Scientist: The target is a YCII-related protein, or possibly one domain of it: MPKFMVFIPGNADSEAGIMPPTDLFEVMSAYNEQLAKAGVLLAAEGLTPTSAGAKVRFDDAERRTVVDGPFTEAKEIVAGYWLLQASSLEEALEWVKRAPFAGGLTLEVRPIASMDDLGPEFTPELREAEQQLRQQLGE

The starting minibinder is: MKYKINYSKYEIESFKLVAKVLFKKYAGRPATKKEVNEIVAYVIENYDGSTVEKLFEVVKEKIKELMQ

Computed backbone of the complex, before any changes:
Amino acid sequence: MPKFMVFIPGNADSEAGIMPPTDLFEVMSAYNEQLAKAGVLLAAEGLTPTSAGAKVRFDDAERRTVVDGPFTEAKEIVAGYWLLQASSLEEALEWVKRAPFAGGLTLEVRPIASMDDLGPEFTPELREAEQQLRQQLGE
Amino acid sequence: MKYKINYSKYEIESFKLVAKVLFKKYAGRPATKKEVNEIVAYVIENYDGSTVEKLFEVVKEKIKELMQ
């Protein structure tokens, strides 16, 4: 079944570590339960502020540089996500439209590439290896 | 004067979800279907469509009325 990433954008409050009120957590938990009961929800997580994170920059074959947050140059910050399964992007969008958010927020919904989307350089041998790994990880 | 926002079916479903969750929290029991419908009708009449915080305020206002 096709999978979809749904990105929840961060803002100044989330980057400052300001938590939503308890009422919003409870409403979001109930929405996640609806998705789960429908068999649509595969994962839902919030992320820490970018100040708690880092990037690894690959400068050359022998050099890796750790760049600590916050990511002040980033144009868009991810504060959380859903991983959904649905029959189509259209169905996934129907579920996302029901999220209990107000105006001024945009959620990005992106289909996750299947192994069939990877083209001929993703050989049958590579596909088999990937399938075994996914089974080992419980997918 | 009736400047009323024509809320979509998605927003109406969201209002029902919020009503159920906040009613259970603040009343200490599940809302009946009638109570959910009354809260949603109140939201349609009184919510300005602005922020989630304002939606929660409007819903809690009606819950207080129903609990009297």
């Amino acid at each position: 079944m096709p999978k979809f990433m749904v990105f929840i954008p961060g803002n100044a409050d989330s980057e400052a570590g300001i938590m939503p009120p308890t009422d919003l957590f409870e409403v979001m938990s109930a929405y996640n339960e609806q998705l789960a009961k429908a068999g649509v929800l595969l994962a839902a997580e919030g992320l820490t502020p970018t100040s708690a994170g880092a990037k690894v920059r690959f400068d050359d074959a022998e050099r890796r540089t750790v760049v600590d947050g916050p990511f002040t140059e980033a144009k868009e910050i991810v504060a959380g996500y859903w991983l959904l399964q649905a029959s189509s992007l259209e169905e996934a969008l129907e579920w996302v439209k029901r999220a209990p958010f107000a105006g001024g927020l945009t959620l990005e919904v992106r289909p996750i590439a299947s192994m069939d989307d990877l083209g001929p350089e993703f050989t049958p041998e590579l596909r088999e290896a990937e399938q075994q790994l996914r089974q080992q990880l419980g997918e | 004067m009736k400047y009323k926002i024509n809320y979509s079916k998605y927003e109406i479903e969201s209002f029902k979800l919020v009503a159920k969750v906040l009613f259970k929290k603040y009343a200490g029991r599940p809302a009946t279907k009638k109570e959910v419908n009354e809260i949603v009708a109140y939201v349609i009449e009184n919510y300005d469509g602005s922020t989630v915080e304002k939606l929660f305020e409007v819903v809690k206002e009606k819950i207080k009325e129903l609990m009297q």

All structures and binding outcomes here are computed predictions rather than measurements.

What does E13Q, in the binder's first helix, do?

Colleague: It ranks lower than the starting design. Binder E13 forms a salt bridge with target R98, whereas glutamine only rests against it. The side chains are similar in size, so the missing negative charge is the likely cost.

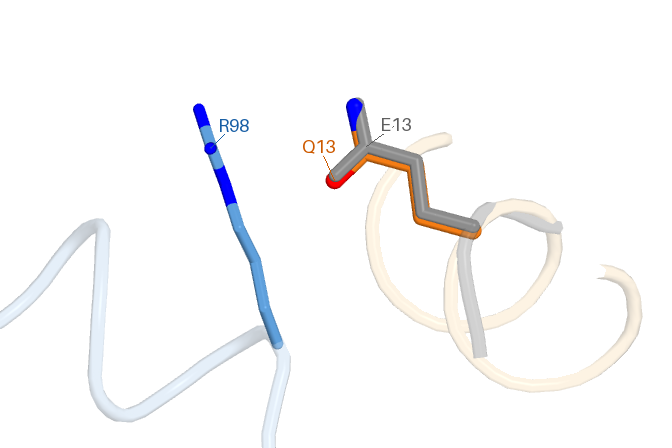
E13Q beside target R98, with the old side chain gray, the new one orange and target residues blue. Each close-up shows one of several predicted models, with close polar atoms joined by dashes; some don't hold up in repeat predictions, and the text doesn't count them.

Scientist: What about M1G, E53Y and F56L together?

Colleague: That design comes out ahead in the prediction and becomes the running best. In the binder's third helix, E53 has no steady contact, but tyrosine lies against target P21 and L24, a nonpolar surface suited to a ring. L56 keeps the contact F56 makes with target L24, giving up D23 and V27. Binder V52 trades target F101 and A102 for L24, while position 1 stays off the interface. No single substitution can take the credit.

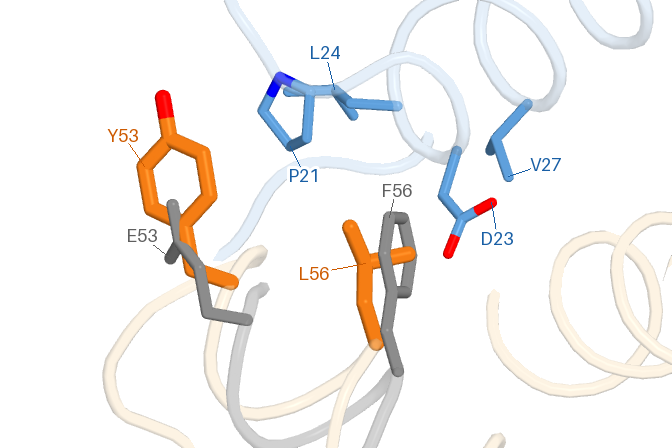
F56L and E53Y with target P21, D23, L24 and V27.

Scientist: With those carried forward, how does L17Y fare in the first helix?

Colleague: It ranks far lower. Binder L17 nestles against target Y31 and Q34. Tyrosine touches target A30, Y31 and P100 and hydrogen-bonds to the A30 and Y31 backbone. Despite other new contacts, binder K25 loses its salt bridge to target E26, and binder S50 its backbone hydrogen bond to target G103. The larger ring may force the binder to sit differently.

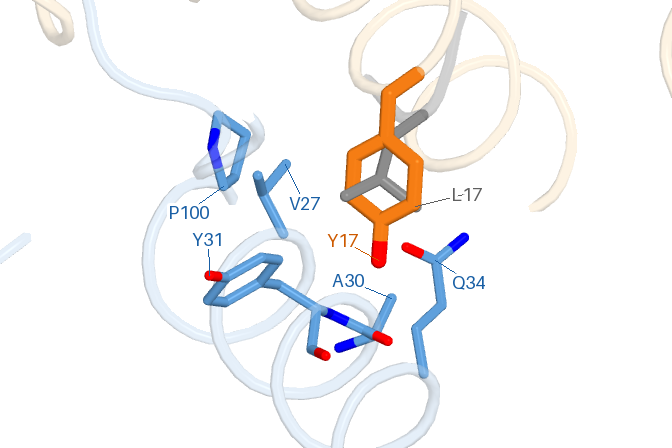
L17Y with target V27, A30, Y31, Q34 and P100.

Scientist: And V52F, in the third helix?

Colleague: It is predicted to weaken binding. Valine touches target L24, and phenylalanine also reaches V27, P100 and F101, but binder S50 loses its bond to target G103. The extra bulk probably disturbs the fit more than the extra contact helps.

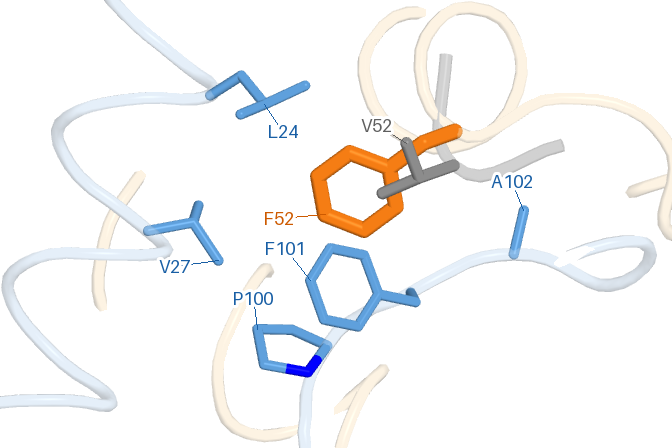
V52F with target L24, V27, P100, F101 and A102.

Scientist: Suppose S14D, K25L and V52Y come together.

Colleague: The design falls behind in the prediction. In the first helix, S14 hydrogen-bonds to the backbone of target R98 and A99, while aspartate merely leans on P100. Leucine cannot keep K25's salt bridges to target D23 and E26. Y52 spreads from target L24 to V27 and P100 through A102, as binder S50 loses target G103 and binder Y53 loses L24. Any of these could contribute.

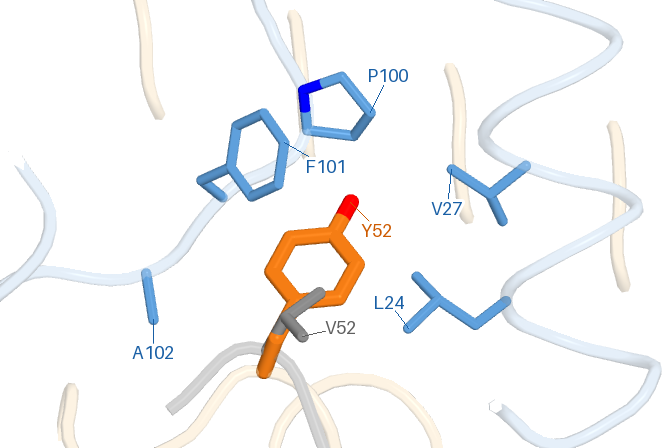
V52Y with target L24, V27, P100, F101 and A102.

Scientist: What happens with L17D, K25R and L56W?

Colleague: They rank far lower, with no reliable placement of the binder, so the new contacts are unknown. Aspartate may be a poor partner for target Y31, where L17 sits, and tryptophan may crowd target L24. Arginine retains the charge K25 offers target D23 and E26.

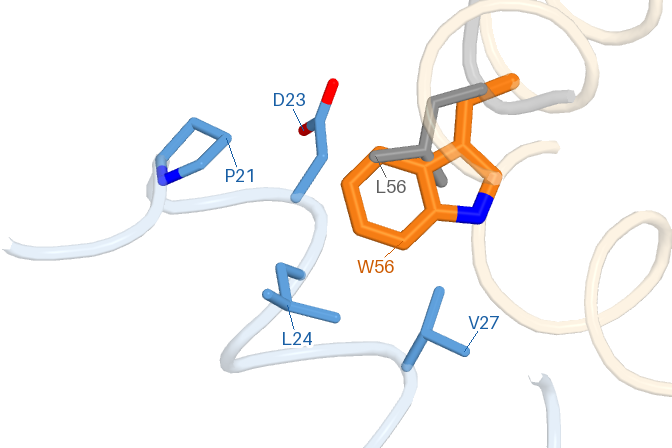
L56W with target P21, D23, L24 and V27.

Scientist: How about G1M, Y47S and Y53E?

Colleague: This combination is predicted to weaken binding. Binder Y47, in a loop, grazes target A102, but serine makes no steady contact. Glutamate gives up Y53's hold on target P21 and L24, and position 1 remains uninvolved. The backbone bond to target G103 moves from binder S50 to G49. Losing the two rings plausibly matters, though their effects aren't separated.

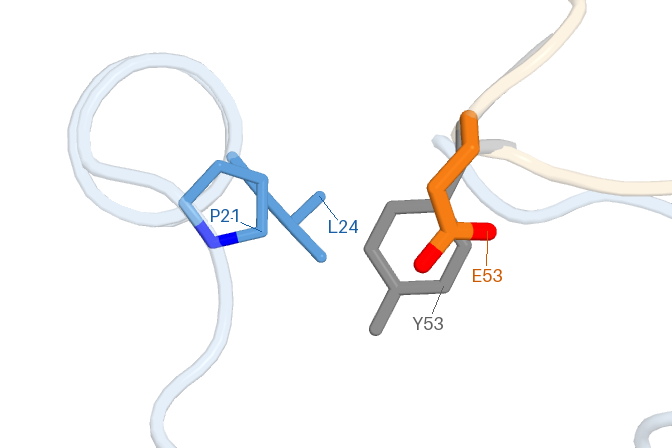
Y53E with target P21 and L24.

Scientist: And Y47F alone?

Colleague: It ranks higher and is carried forward as the running best. Where tyrosine only brushes target A102, phenylalanine settles against it, and binder V52 regains target F101. Dropping the hydroxyl while keeping the ring seems to suit this nonpolar part of the target loop.

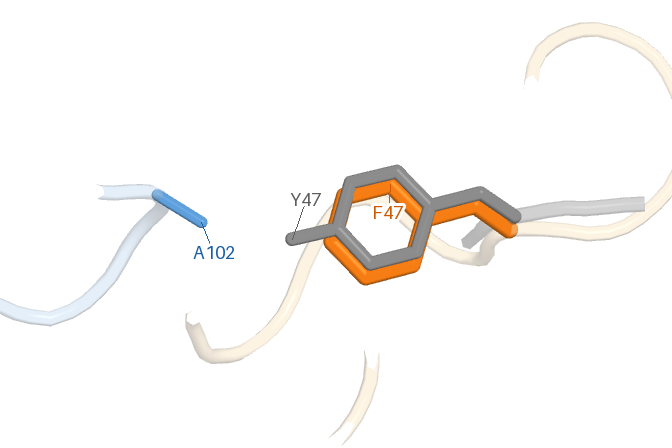
Y47F beside target A102.

Scientist: What does E11N do in the first helix?

Colleague: The prediction is essentially unchanged, so the running best stays. Neither side chain contacts the target steadily, and a new contact between binder S14 and target P100 brings no clear benefit.

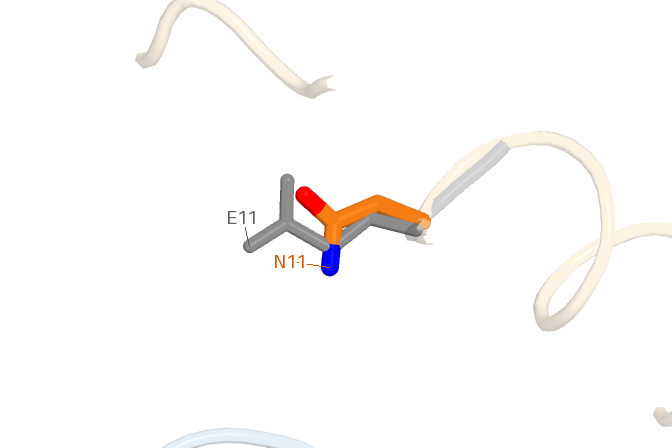
E11N, with no target residue close enough to draw.

Scientist: What about L17Y, V18L and L56K?

Colleague: They come out far behind, and the prediction finds no dependable binding position. In the running best, L17 meets target Y31, Q34 and P100, V18 meets V27, and L56 meets D23 and L24. L17Y already ranks far lower alone on the previous running best, so it could suffice, though a larger residue at 18 or a charge beside target L24 may add to the loss.

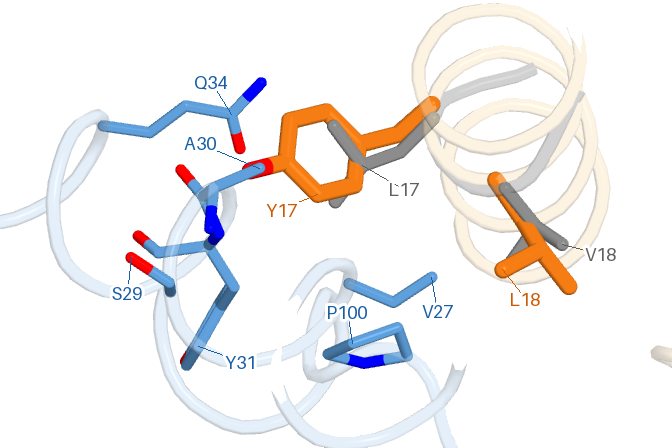
L17Y and V18L laid onto the earlier design's pose, near target V27, A30, Y31, Q34 and P100.

Scientist: And L22N, T51I and V52N?

Colleague: Binding is predicted to weaken sharply, again without a trustworthy arrangement. Beforehand, binder L22 touches target D23, the loop residue T51 skims target A102 and G103, and V52 lies against target L24 and F101. Polar asparagine between those last two hydrophobic residues is a plausible problem, but it isn't isolated.

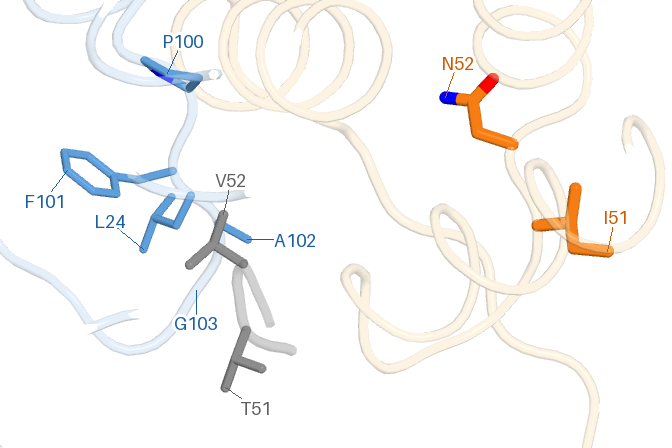
V52N and T51I laid onto the earlier design's pose, near target L24, P100, F101, A102 and G103.

Scientist: How does E38L fare, in the binder's second helix?

Colleague: It ranks about level and isn't kept. Neither glutamate nor leucine has a steady target contact there.

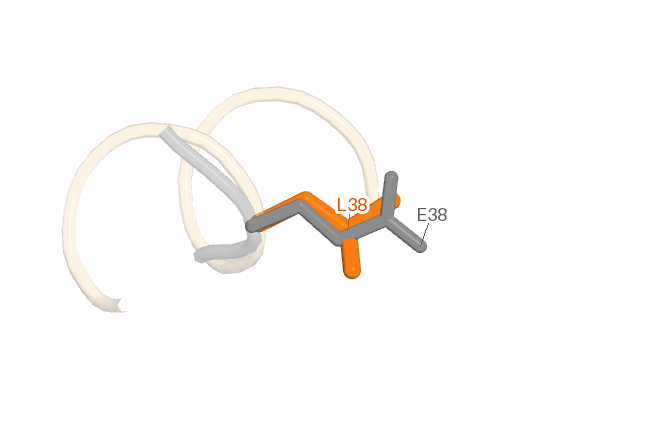
E38L, with no target residue close enough to draw.

Scientist: What if E13D, Y53E and L56F are combined?

Colleague: The design roughly ties with the running best, which stays. Aspartate preserves the salt bridge to target R98. E53 loses target P21 and L24, while F56 adds V27 to its D23 and L24 contacts. Elsewhere, binder L17 and L22 gain contacts, and S14, V18 and V52 lose some. Gains may offset losses, but the tie cautions against calling Y53 or L56 essential.

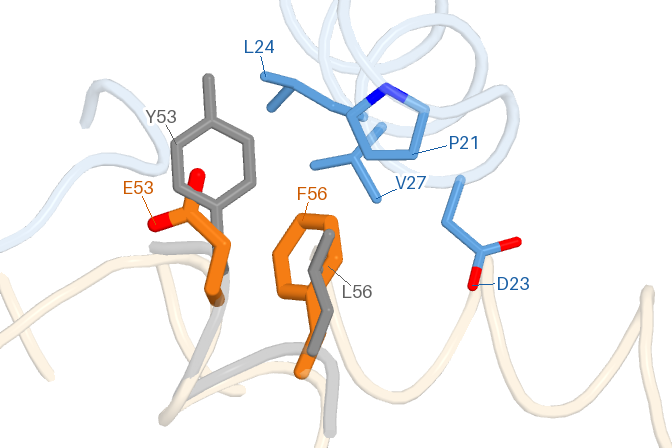
L56F and Y53E with target P21, D23, L24 and V27.

Scientist: What about L22V, K25A and S50T?

Colleague: That design ranks lower. Valine hardly reaches target D23, which binder L22 rests on, and alanine loses K25's salt bridges to target D23 and E26. Binder Y26 also lets go of D23. Threonine keeps the backbone bond to target G103, so the loosened hold on the acidic patch is the likelier cause.

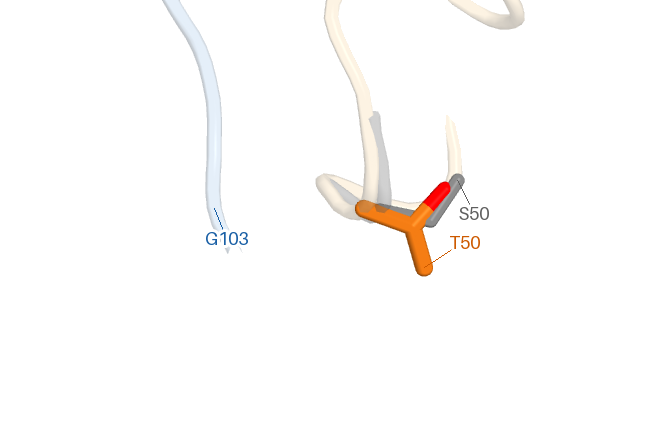
S50T beside target G103.

Scientist: And N37K, in the second helix?

Colleague: It makes little difference to predicted binding and isn't kept. Like asparagine, lysine finds no steady partner on the target.

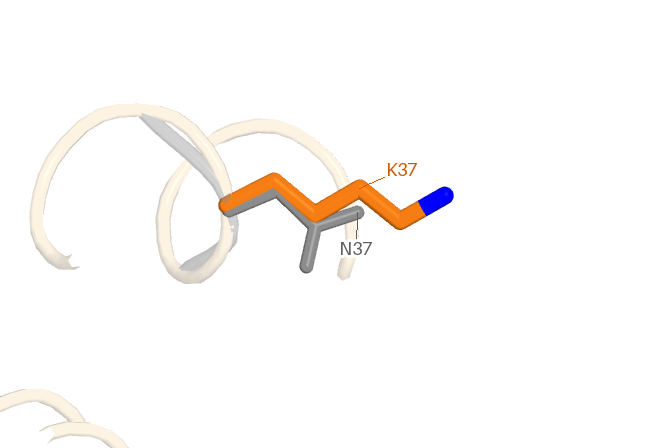
N37K, with no target residue close enough to draw.

Scientist: How do L17M, L22F and Y26F do, all in the first helix?

Colleague: They land far behind in the prediction. Methionine keeps target Y31 and P100 but swaps Q34 for A30, and F22 adds target V27 to its D23 contact. Without tyrosine's hydroxyl, F26 loses the hydrogen bond and steady contact with target D23. Binder V21, V52 and L56 also lose hydrophobic contacts. Both the missing bond and altered packing may contribute.

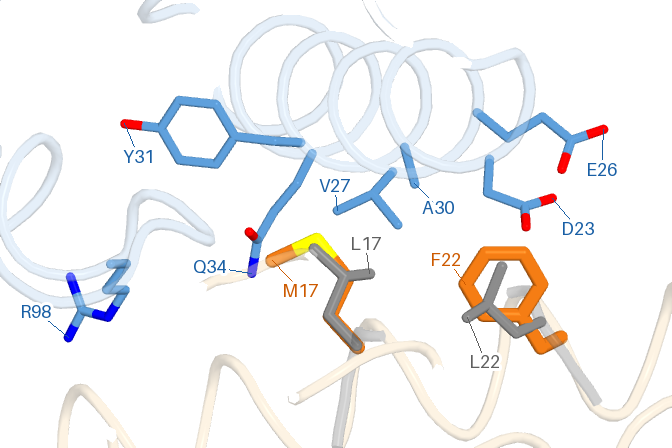
L17M and L22F with target D23, E26, V27, A30, Y31, Q34 and R98.

Scientist: And Y26H, S50K and V52F?

Colleague: They rank far lower. Histidine loses binder Y26's hold on target D23, perhaps because it is shorter. K50 keeps the backbone bond to target G103, and F52 adds target V27 and P100. However, binder S14 loses its bond to target A99, F47 loses A102, and Y53 loses L24. Bulk at 52 may again disturb its neighbours, even with the G103 bond intact.

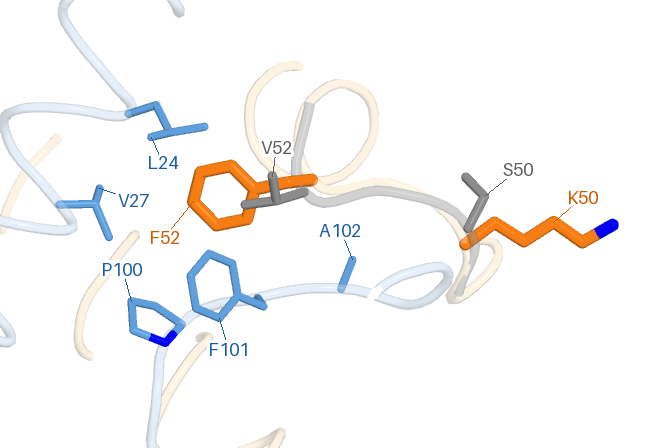
V52F and S50K with target L24, V27, P100, F101 and A102.

Scientist: Which design is best overall?

Colleague: The one carrying M1G, Y47F, E53Y and F56L, which ranks higher than the start and has a confidently predicted interface: GKYKINYSKYEIESFKLVAKVLFKKYAGRPATKKEVNEIVAYVIENFDGSTVYKLLEVVKEKIKELMQ

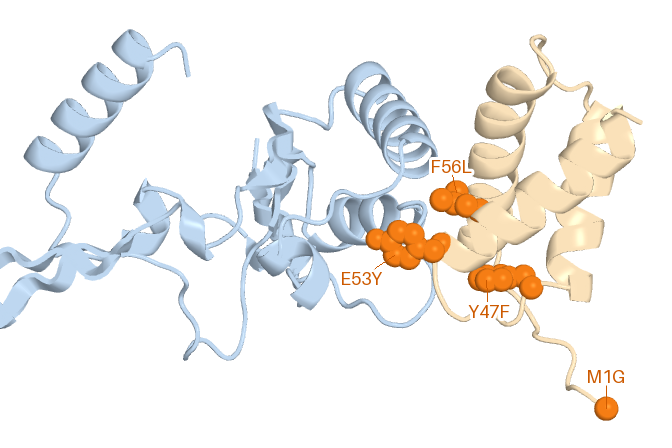
The final complex, with the target pale blue, the binder pale orange and side chains that differ from the start as orange spheres.

Scientist: So what does this target want from a binder?

Colleague: The predictions favor matched charges around a closely fitted hydrophobic centre. On the binder's first helix, that means an acid at 13 for target R98, serine at 14 for the R98 and A99 backbone, lysine at 25 for D23 and E26, and tyrosine at 26 for D23. Binder Y10, against target E94, K97 and R98, and binder K60, paired with D23, also contribute contacts, though neither is varied.

Modest aliphatic side chains appear to suit the centre: binder L17 against target Y31, Q34 and P100, binder V18 and V21 against V27, and binder V52 against L24 and F101. Binder F47 suits target A102, and the backbone at binder position 50 bonds to target G103. Binder Y53 and L56 cover target L24, with some room for alternatives.

The predictions disfavor aromatic rings at binder positions 17 and 52, and designs that drop the polar partners of target D23, E26 or R98. The substitutions at binder positions 11, 37 and 38, away from the interface, offer no predicted gain.